# Side-chain edits to a minibinder for a MarR-family regulator

The target was a MarR-family DNA-binding transcriptional regulator from Micromonosporaceae, or possibly one domain of it.

Target sequence: MEGTETAERARLRRDLVDLLNTYSSEAQHIGHAFANQHRLHATDMHALLAVMHAERRGEPLTPGRLGEAIGLTSGATTALIDRLERGGHLRRSRESADRRVVHLRYADAGMALALAFFTPLAPRTDEVMAQFGVDELHTIEKFLQGMIGALTAYRDELRQS

Starting binder: SPFFGKSAKEMFLSNLKDKKVEYYYDINNNPDFSESDLDAFKARALDFFEDNKGYLTEDEAEEVEDKIYEVYDELYAEFDKVKSR

Computed backbone of the complex, before any changes:
Amino acid sequence: MEGTETAERARLRRDLVDLLNTYSSEAQHIGHAFANQHRLHATDMHALLAVMHAERRGEPLTPGRLGEAIGLTSGATTALIDRLERGGHLRRSRESADRRVVHLRYADAGMALALAFFTPLAPRTDEVMAQFGVDELHTIEKFLQGMIGALTAYRDELRQS
Amino acid sequence: SPFFGKSAKEMFLSNLKDKKVEYYYDINNNPDFSESDLDAFKARALDFFEDNKGYLTEDEAEEVEDKIYEVYDELYAEFDKVKSR
Repeated sequence: MEGTETAERARLRRDLVDLLNTYSSEAQHIGHAFANQHRLHATDMHALLAVMHAERRGEPLTPGRLGEAIGLTSGATTALIDRLERGGHLRRSRESADRRVVHLRYADAGMALALAFFTPLAPRTDEVMAQFGVDELHTIEKFLQGMIGALTAYRDELRQS
Repeated sequence: SPFFGKSAKEMFLSNLKDKKVEYYYDINNNPDFSESDLDAFKARALDFFEDNKGYLTEDEAEEVEDKIYEVYDELYAEFDKVKSR
């Protein structure tokens, strides 16, 4: 009994990790396809989504934090921000009491692009989530939060190289 | 995941909140800020809303449009206060 439960736990651990990797790959493929359709680099789309997500949390990104979030050097991050600003997708905003602090916000073209991306996707994912009860969704939330935390901690360690 | 659960209405409202913060800062820190900058904000926000309201239900569109005017009114009040200092 105990050995059987240990083997099943090992299988579930492997299968859940494999599913998270597949999910991440599918999300990246969708982002690449959408970016290509709108003549953007894949990292441009990631940056726009990161800015939107940060703003929703009330934690607007600085250029440095954006670079960390998408895995770019400071020079590559600056070039990306400049390119997106010229295209009307992002804007630099000075909204802090510390005038040296610059925050990144999405501009009108970036907002229009995000609407085009998320609006068709949302009903597909809502249909999946509707198959689960609230207690099940809470368990899934806890699992995902834990896995994201583990990856974030590891990423922070790698940056201290 | 950053891809799930985000509604079009939430995106519109979050964008307006960000712009309010930026304009509030600019009103208080830019001596060249003018009433025409507020008029441009409202015109641009309404144009963007009209171009993209197809992503919203009728009730959601009304809420977003009301929010645009609310933000404009709040910024105008702050502008008037700063101008009278």

All structures and binding outcomes were computed rather than measured.

## F4->M

Versus the starting design, F4->M was predicted to bind about equally well. The binder's loop residue F4 had rested against target Y23 and T125, whereas methionine found no stable partner. The ring's contacts therefore seemed dispensable, and the edit was not kept.

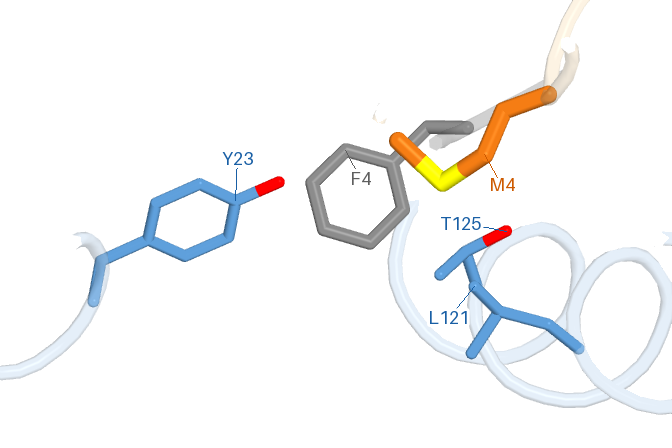
F4->M near target Y23, L121 and T125, with the old side chain gray, the new one orange and target residues blue. Only one of the repeated predictions is pictured each time, with dashes for its possible hydrogen bonds; only those that persist from model to model count as bonds in the text.

## M11->W and F12->W

This variant's predicted affinity sank far below that of the best design so far, still the starting sequence. In the binder's first helix, M11 had touched target M52, A114, L115 and F118, and F12 had touched M111 and L115. The variant could not be placed reliably on the target. Bulky tryptophans may have overcrowded this hydrophobic patch, though either alone could have been responsible.

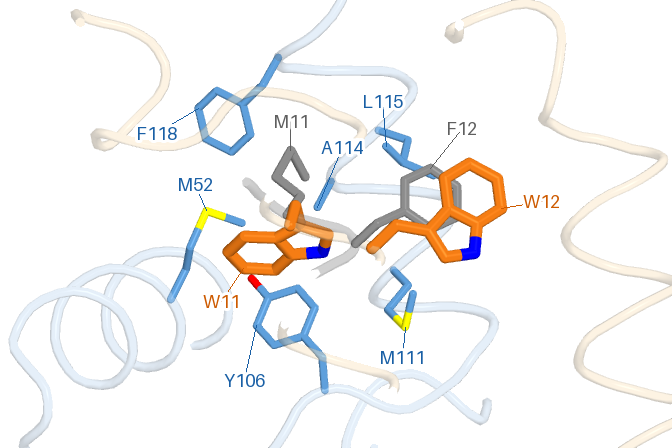
M11->W and F12->W near target M52, M111, L115 and F118.

## N52->Q

With N52->Q, the binder was expected to bind about as tightly as before. N52, in its second helix, had touched target L115, and the longer glutamine also reached A112. Meanwhile, binder M11 lost contact with target F118. The extra reach brought no net benefit, and the edit was dropped.

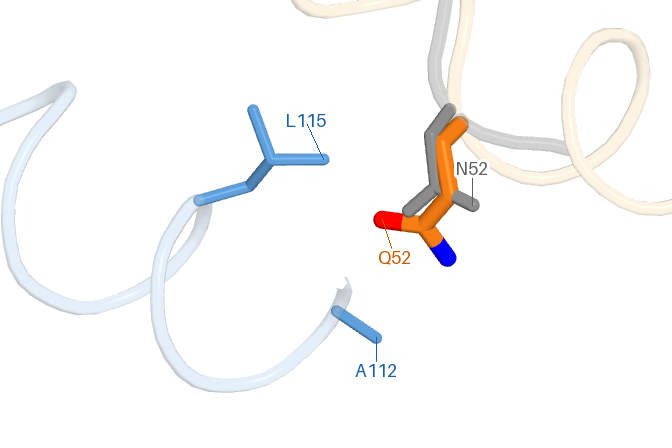
N52->Q beside target A112 and L115.

## F4->H and Y55->F

The form carrying F4->H and Y55->F performed on a par with the best design so far in the predictions. Histidine gave up F4's contacts and only grazed target R56. In the binder's second helix, F55 lay against target L115, A116 and T119 just as tyrosine had, suggesting that the ring mattered more than its hydroxyl. Neither edit was kept.

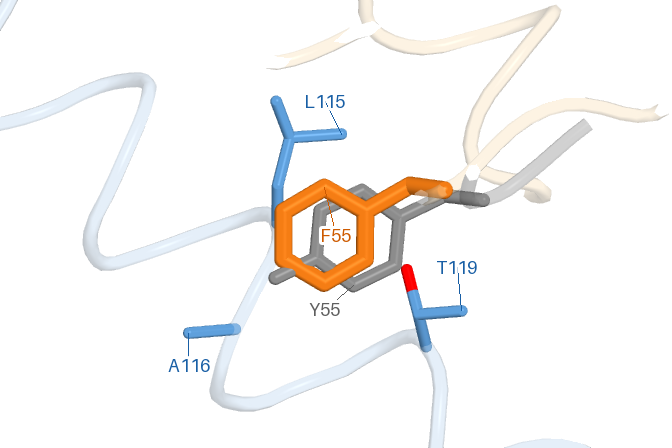
Y55->F beside target L115, A116 and T119.

## F48->M and Y55->G

Versus the best design so far, this pair was predicted to bind far worse. Binder F48 had covered target D108, M111, A112 and L115, with Y55 continuing along the same target helix. Without these rings, no dependable binding arrangement emerged. Lost hydrophobic surface and glycine's tendency to loosen helices were plausible causes that this variant could not separate.

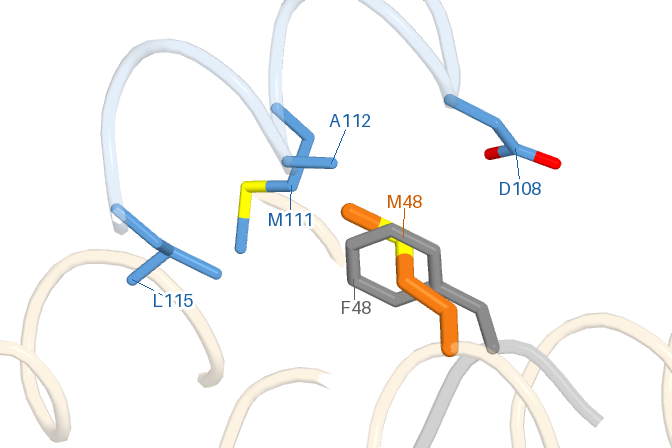
F48->M near target D108, M111, A112 and L115.

## M11->E

The M11->E variant's computed affinity fell below that of the best design so far. Glutamate formed a salt bridge with target R56 and a hydrogen bond to Y106. It still touched L115, but lost methionine's contacts with M52, A114 and F118. The new polar bonds apparently could not repay the cost of putting a charge in an oily patch, so M11 stayed.

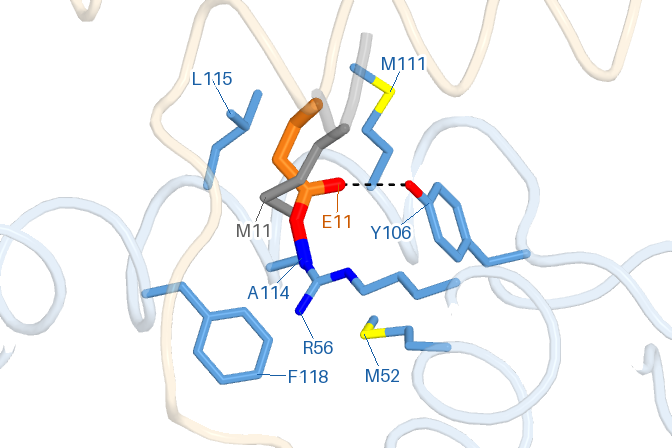
M11->E among target M52, R56, Y106, L115 and F118.

## K6->F and V21->L

With K6->F and V21->L, the binder was expected to bind more tightly. Its loop residue K6 had lain against target R56, another positive side chain, whereas phenylalanine nestled among M52, L115, F118, T119 and A122. L21, in the first helix, only brushed target E95, as valine had. Binder S14 also gained a hydrogen bond to target E55. The new hydrophobic packing was the likelier explanation, although neither edit was tested alone. Both were carried forward.

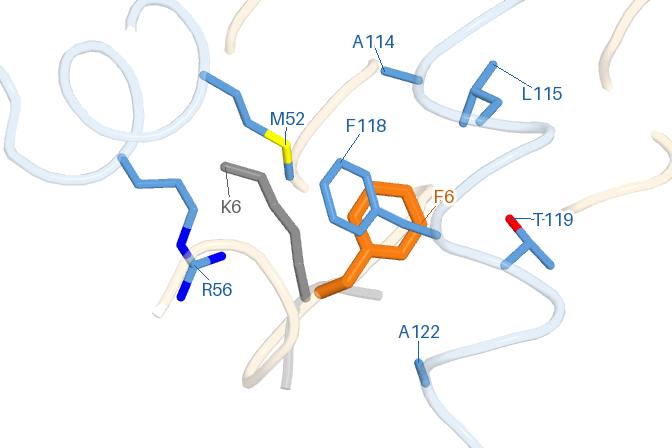
K6->F among target M52, R56, L115, F118, T119 and A122.

## F12->Y and Y25->H

This form was predicted to perform worse than the best design so far. Y12 preserved phenylalanine's contacts with target M111 and L115, but brought a hydroxyl to a nonpolar surface. Farther along the first helix, Y25 had spread over target R94, E95 and R99, while the smaller histidine scarcely reached R94. Binder N29 also lost its hydrogen bond to target R99. Either edit could have been costly, and both were dropped.

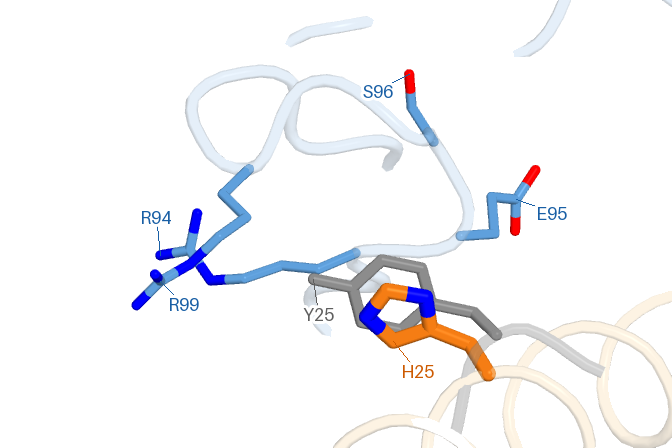
Y25->H near target R94, E95, S96 and R99.

## N15->Q and Y55->H

Versus the best design so far, N15->Q with Y55->H bound worse in the modelling. Q15, in the binder's first helix, touched target M111 as asparagine had. H55 kept target L115 and T119 and hydrogen-bonded to the latter, but lost A116. A smaller, more polar ring may have suited this surface less well, though the S14 bond to target E55 also vanished. Neither edit was retained.

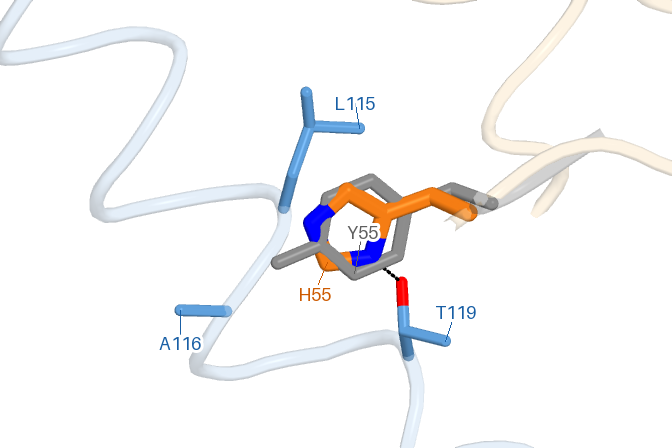
Y55->H beside target L115, A116 and T119.

## E22->Q

The E22->Q variant's predicted affinity dropped below that of the best design so far. E22, in the binder's first helix, had formed a salt bridge with R91 and a hydrogen bond to S93 on a target strand. Glutamine, similar in size but neutral, made only glancing contact with R91, and neighboring contacts from binder K19 and Y25 fell away. The negative charge seemed to anchor this region despite the nearby target E95, and E22 stayed.

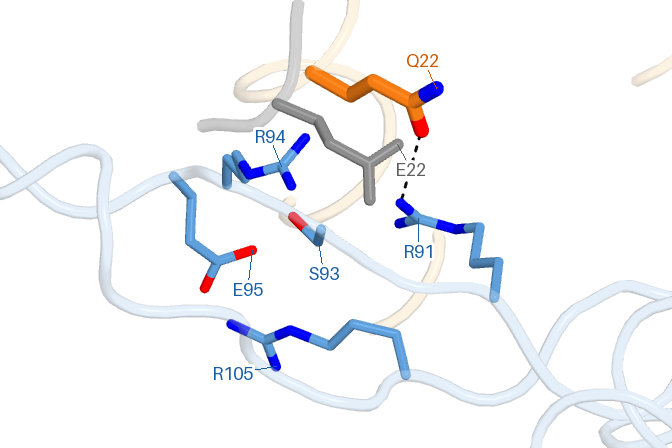
E22->Q near target R91, S93 and E95.

## F6->Y and E22->M

With F6->Y and E22->M, the binder was expected to bind much less tightly. Y6 touched target R56 and F118 but lost M52, L115, T119 and A122, perhaps because its hydroxyl resisted burial. M22 lay against target R91 but could form neither the salt bridge nor the bond to S93. Both sites may have contributed, and the pair was discarded.

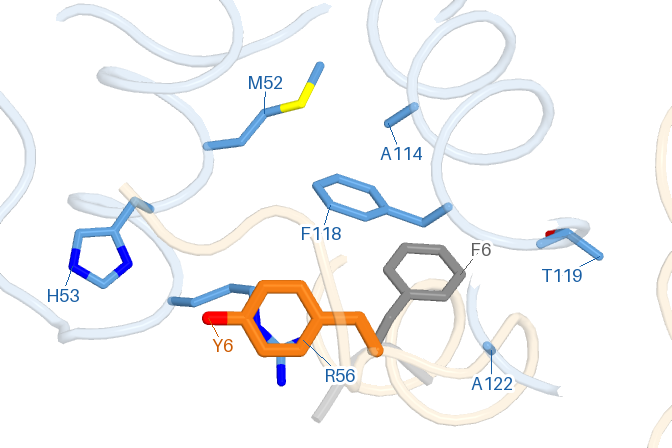
F6->Y near target M52, R56, F118, T119 and A122.

## F6->Y and F12->Y

The double-tyrosine form was predicted to perform far worse than the best design so far. Y6 met target M52, R56 and F118, again missing L115, T119 and A122. Y12 lost target L115 and hardly touched M111. Since binder E22 was retained this time, the result suggested that added hydroxyls were poorly tolerated at one or both positions. Both phenylalanines stayed.

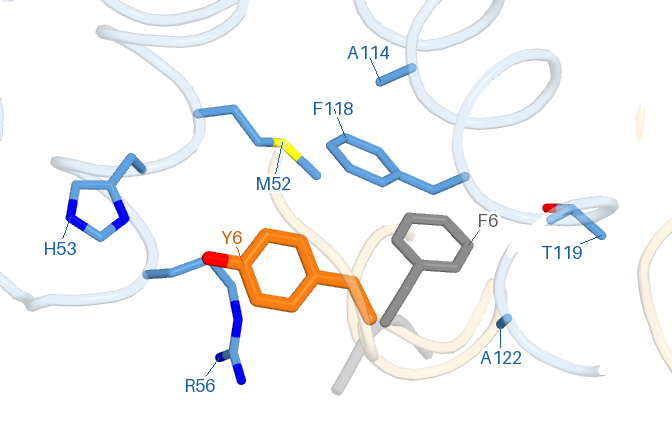
F6->Y beside target M52, H53, R56 and F118.

## K19->Y and N52->H

Versus the best design so far, K19->Y with N52->H was predicted to bind better. In the binder's first helix, Y19 gave up lysine's salt bridge with target D108 but both packed against and hydrogen-bonded to R91. Aromatic rings often sit well against arginine, whereas lysine shares its charge. H52 added target A112 to its L115 contact, as glutamine had done without benefit. That hinted at Y19 as the source of the gain, without isolating it. Binder F6 also shifted toward target R56, away from F118 and T119. Both edits were carried forward.

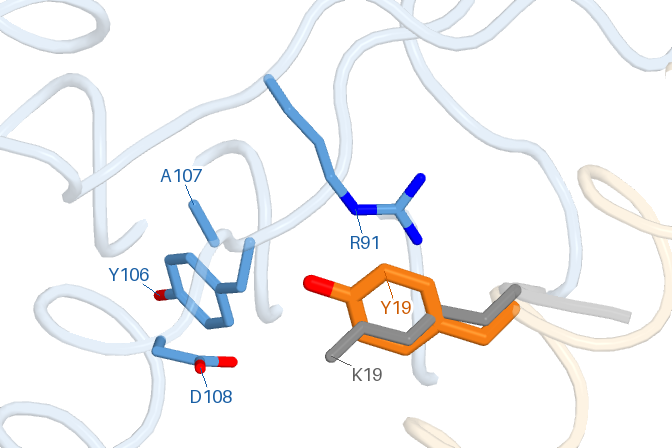
K19->Y near target R91, Y106 and D108.

## D18->E and Y55->R

This variant's computed affinity sank far below that of the best design so far, and its position on the target became uncertain. D18, in the binder's first helix, had formed a salt bridge with target R105 while lying near the negative E55. A longer acid may have upset that balance, or R55 may have been a poor partner for the largely nonpolar surface around target L115 and A116. Both edits were dropped.

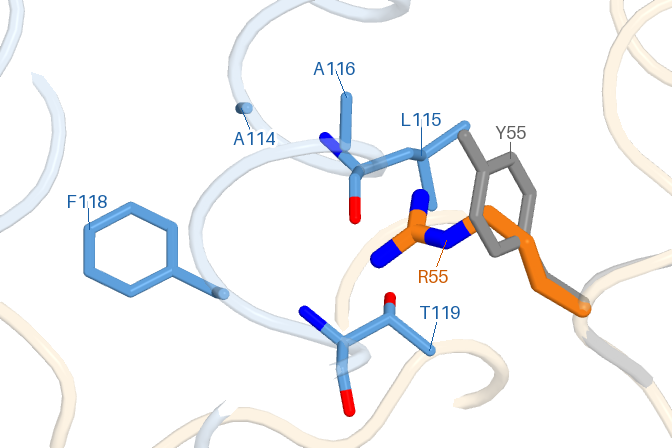
Y55->R near target L115, A116 and T119, with the variant laid onto the earlier design's pose.

## F4->I

With F4->I, the binder was expected to bind more tightly. By this stage, F4 lay against target F118 and L121. Isoleucine kept F118 and reached M52, H53 and R56, while binder P2 gained target A27, I30 and F117. The compact, branched side chain apparently let the loop settle more closely. Methionine and histidine had brought no gain here, although they were tried in an earlier design. The edit was carried forward.

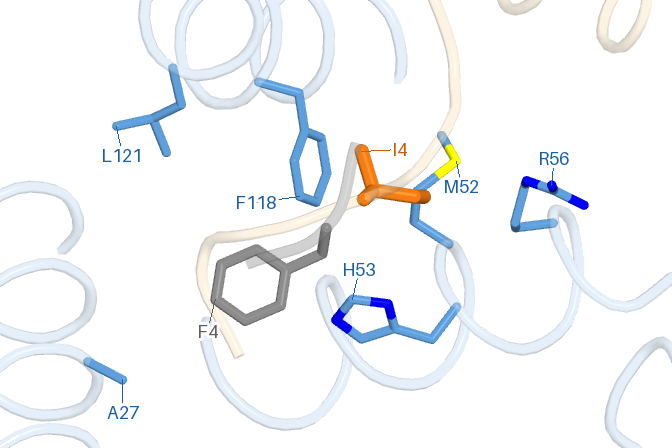
F4->I among target M52, H53, R56, F118 and L121.

## F6->K and Y19->K

The form with both lysines restored was predicted to perform far worse than the best design so far. K6 lost target M52 and touched only R56. K19 regained its salt bridge to target D108, replacing the hydrogen bond Y19 now made there, but lost contact with R91. Binder P2 also slipped from target I30 and F117. The result supported keeping the rings, without revealing which mattered more.

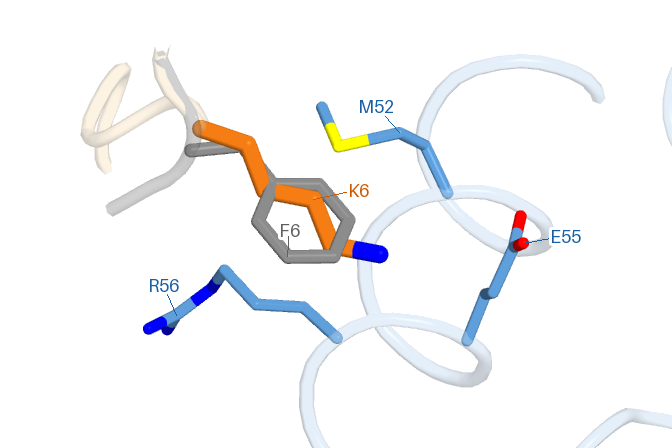
F6->K near target M52, E55 and R56.

## A8->I and E22->P

Versus the best design so far, this pair was predicted to bind far worse, with no trustworthy placement on the target. A8, in the binder's first helix, had only skimmed target L115 and T119, and isoleucine may have been too large there. Proline could not replace E22's salt bridge to target R91 and probably distorted the helix. Neither edit was kept.

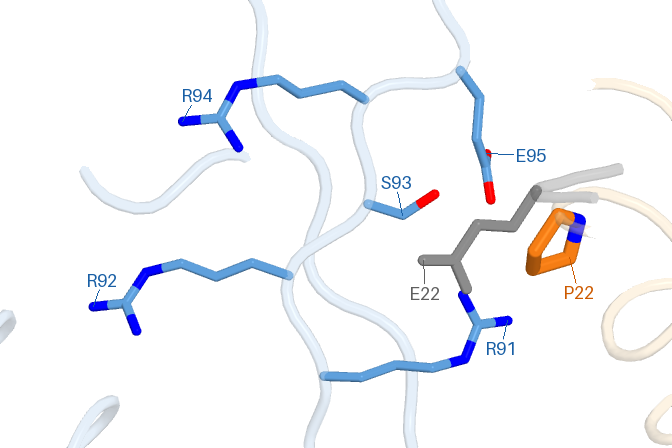
E22->P near target R91, S93 and E95.

## P2->Y

The P2->Y variant's predicted affinity fell below that of the best design so far. Proline, in the binder's opening loop, had fitted against target A27, I30 and F117. Tyrosine left that patch for H53, and binder F3 traded target T125 for A27. Proline's small, rigid ring seemed the better fit, and it stayed.

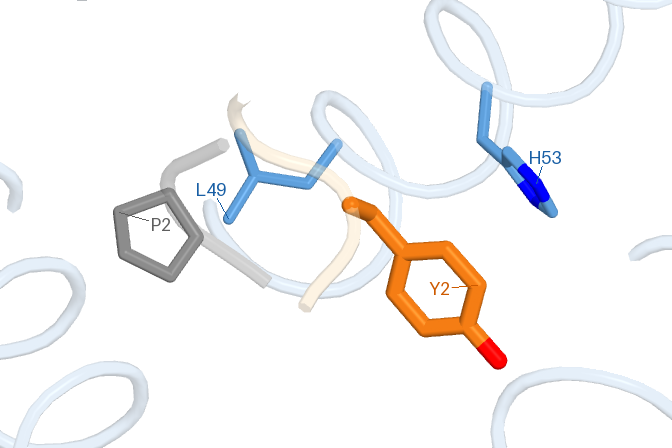
P2->Y near target L49 and H53, with the old binder laid onto the new pose.

## The best design overall

The best design carried F4->I, K6->F, K19->Y, V21->L and N52->H. It was predicted to bind far better than the starting design, with a confidently modelled interface.

Final binder: SPFIGFSAKEMFLSNLKDYKLEYYYDINNNPDFSESDLDAFKARALDFFEDHKGYLTEDEAEEVEDKIYEVYDELYAEFDKVKSR

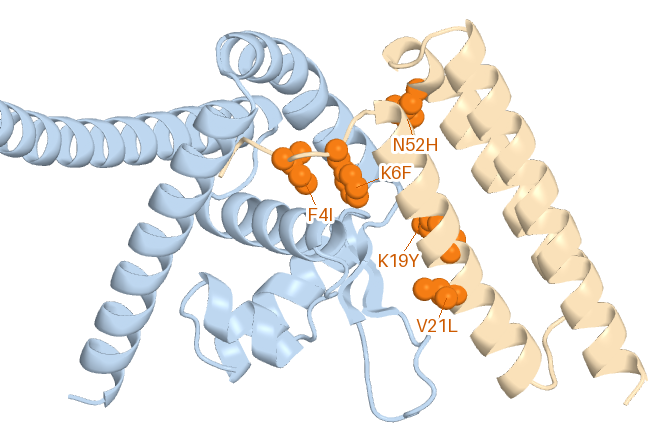
The final complex, with the target pale blue, the binder pale orange and side chains that differ from the start as orange spheres.

## What this target wants from a binder

The predictions favored hydrophobic coverage of the target helix bearing M111, A112, L115 and F118. Binder M11, F12, F48 and Y55 supplied it, with phenylalanine also tolerated at 55. In the binder's opening loop, they favored compact P2 against target A27, I30 and F117, branched I4 against M52, H53 and F118, and F6 beside M52 and R56.

Along the binder's first helix, they favored acids facing target arginines, with E22 at R91 and D18 at R105. Aromatic Y19 lay against target R91, and Y25 covered the target loop from R94 to R99. The evidence was clearest for P2, I4, M11 and E22, each tested by a single edit.

The predictions argued against a negative charge at binder position 11, loss of the charge at 22 and tyrosine at 2. Less certainly, because the edits came in pairs, they disfavored tryptophans at 11 and 12, added hydroxyls at 6 and 12, lysines at 6 and 19, histidine at 25, loss of the large rings at 48 and 55, and glycine or proline within the binding helices.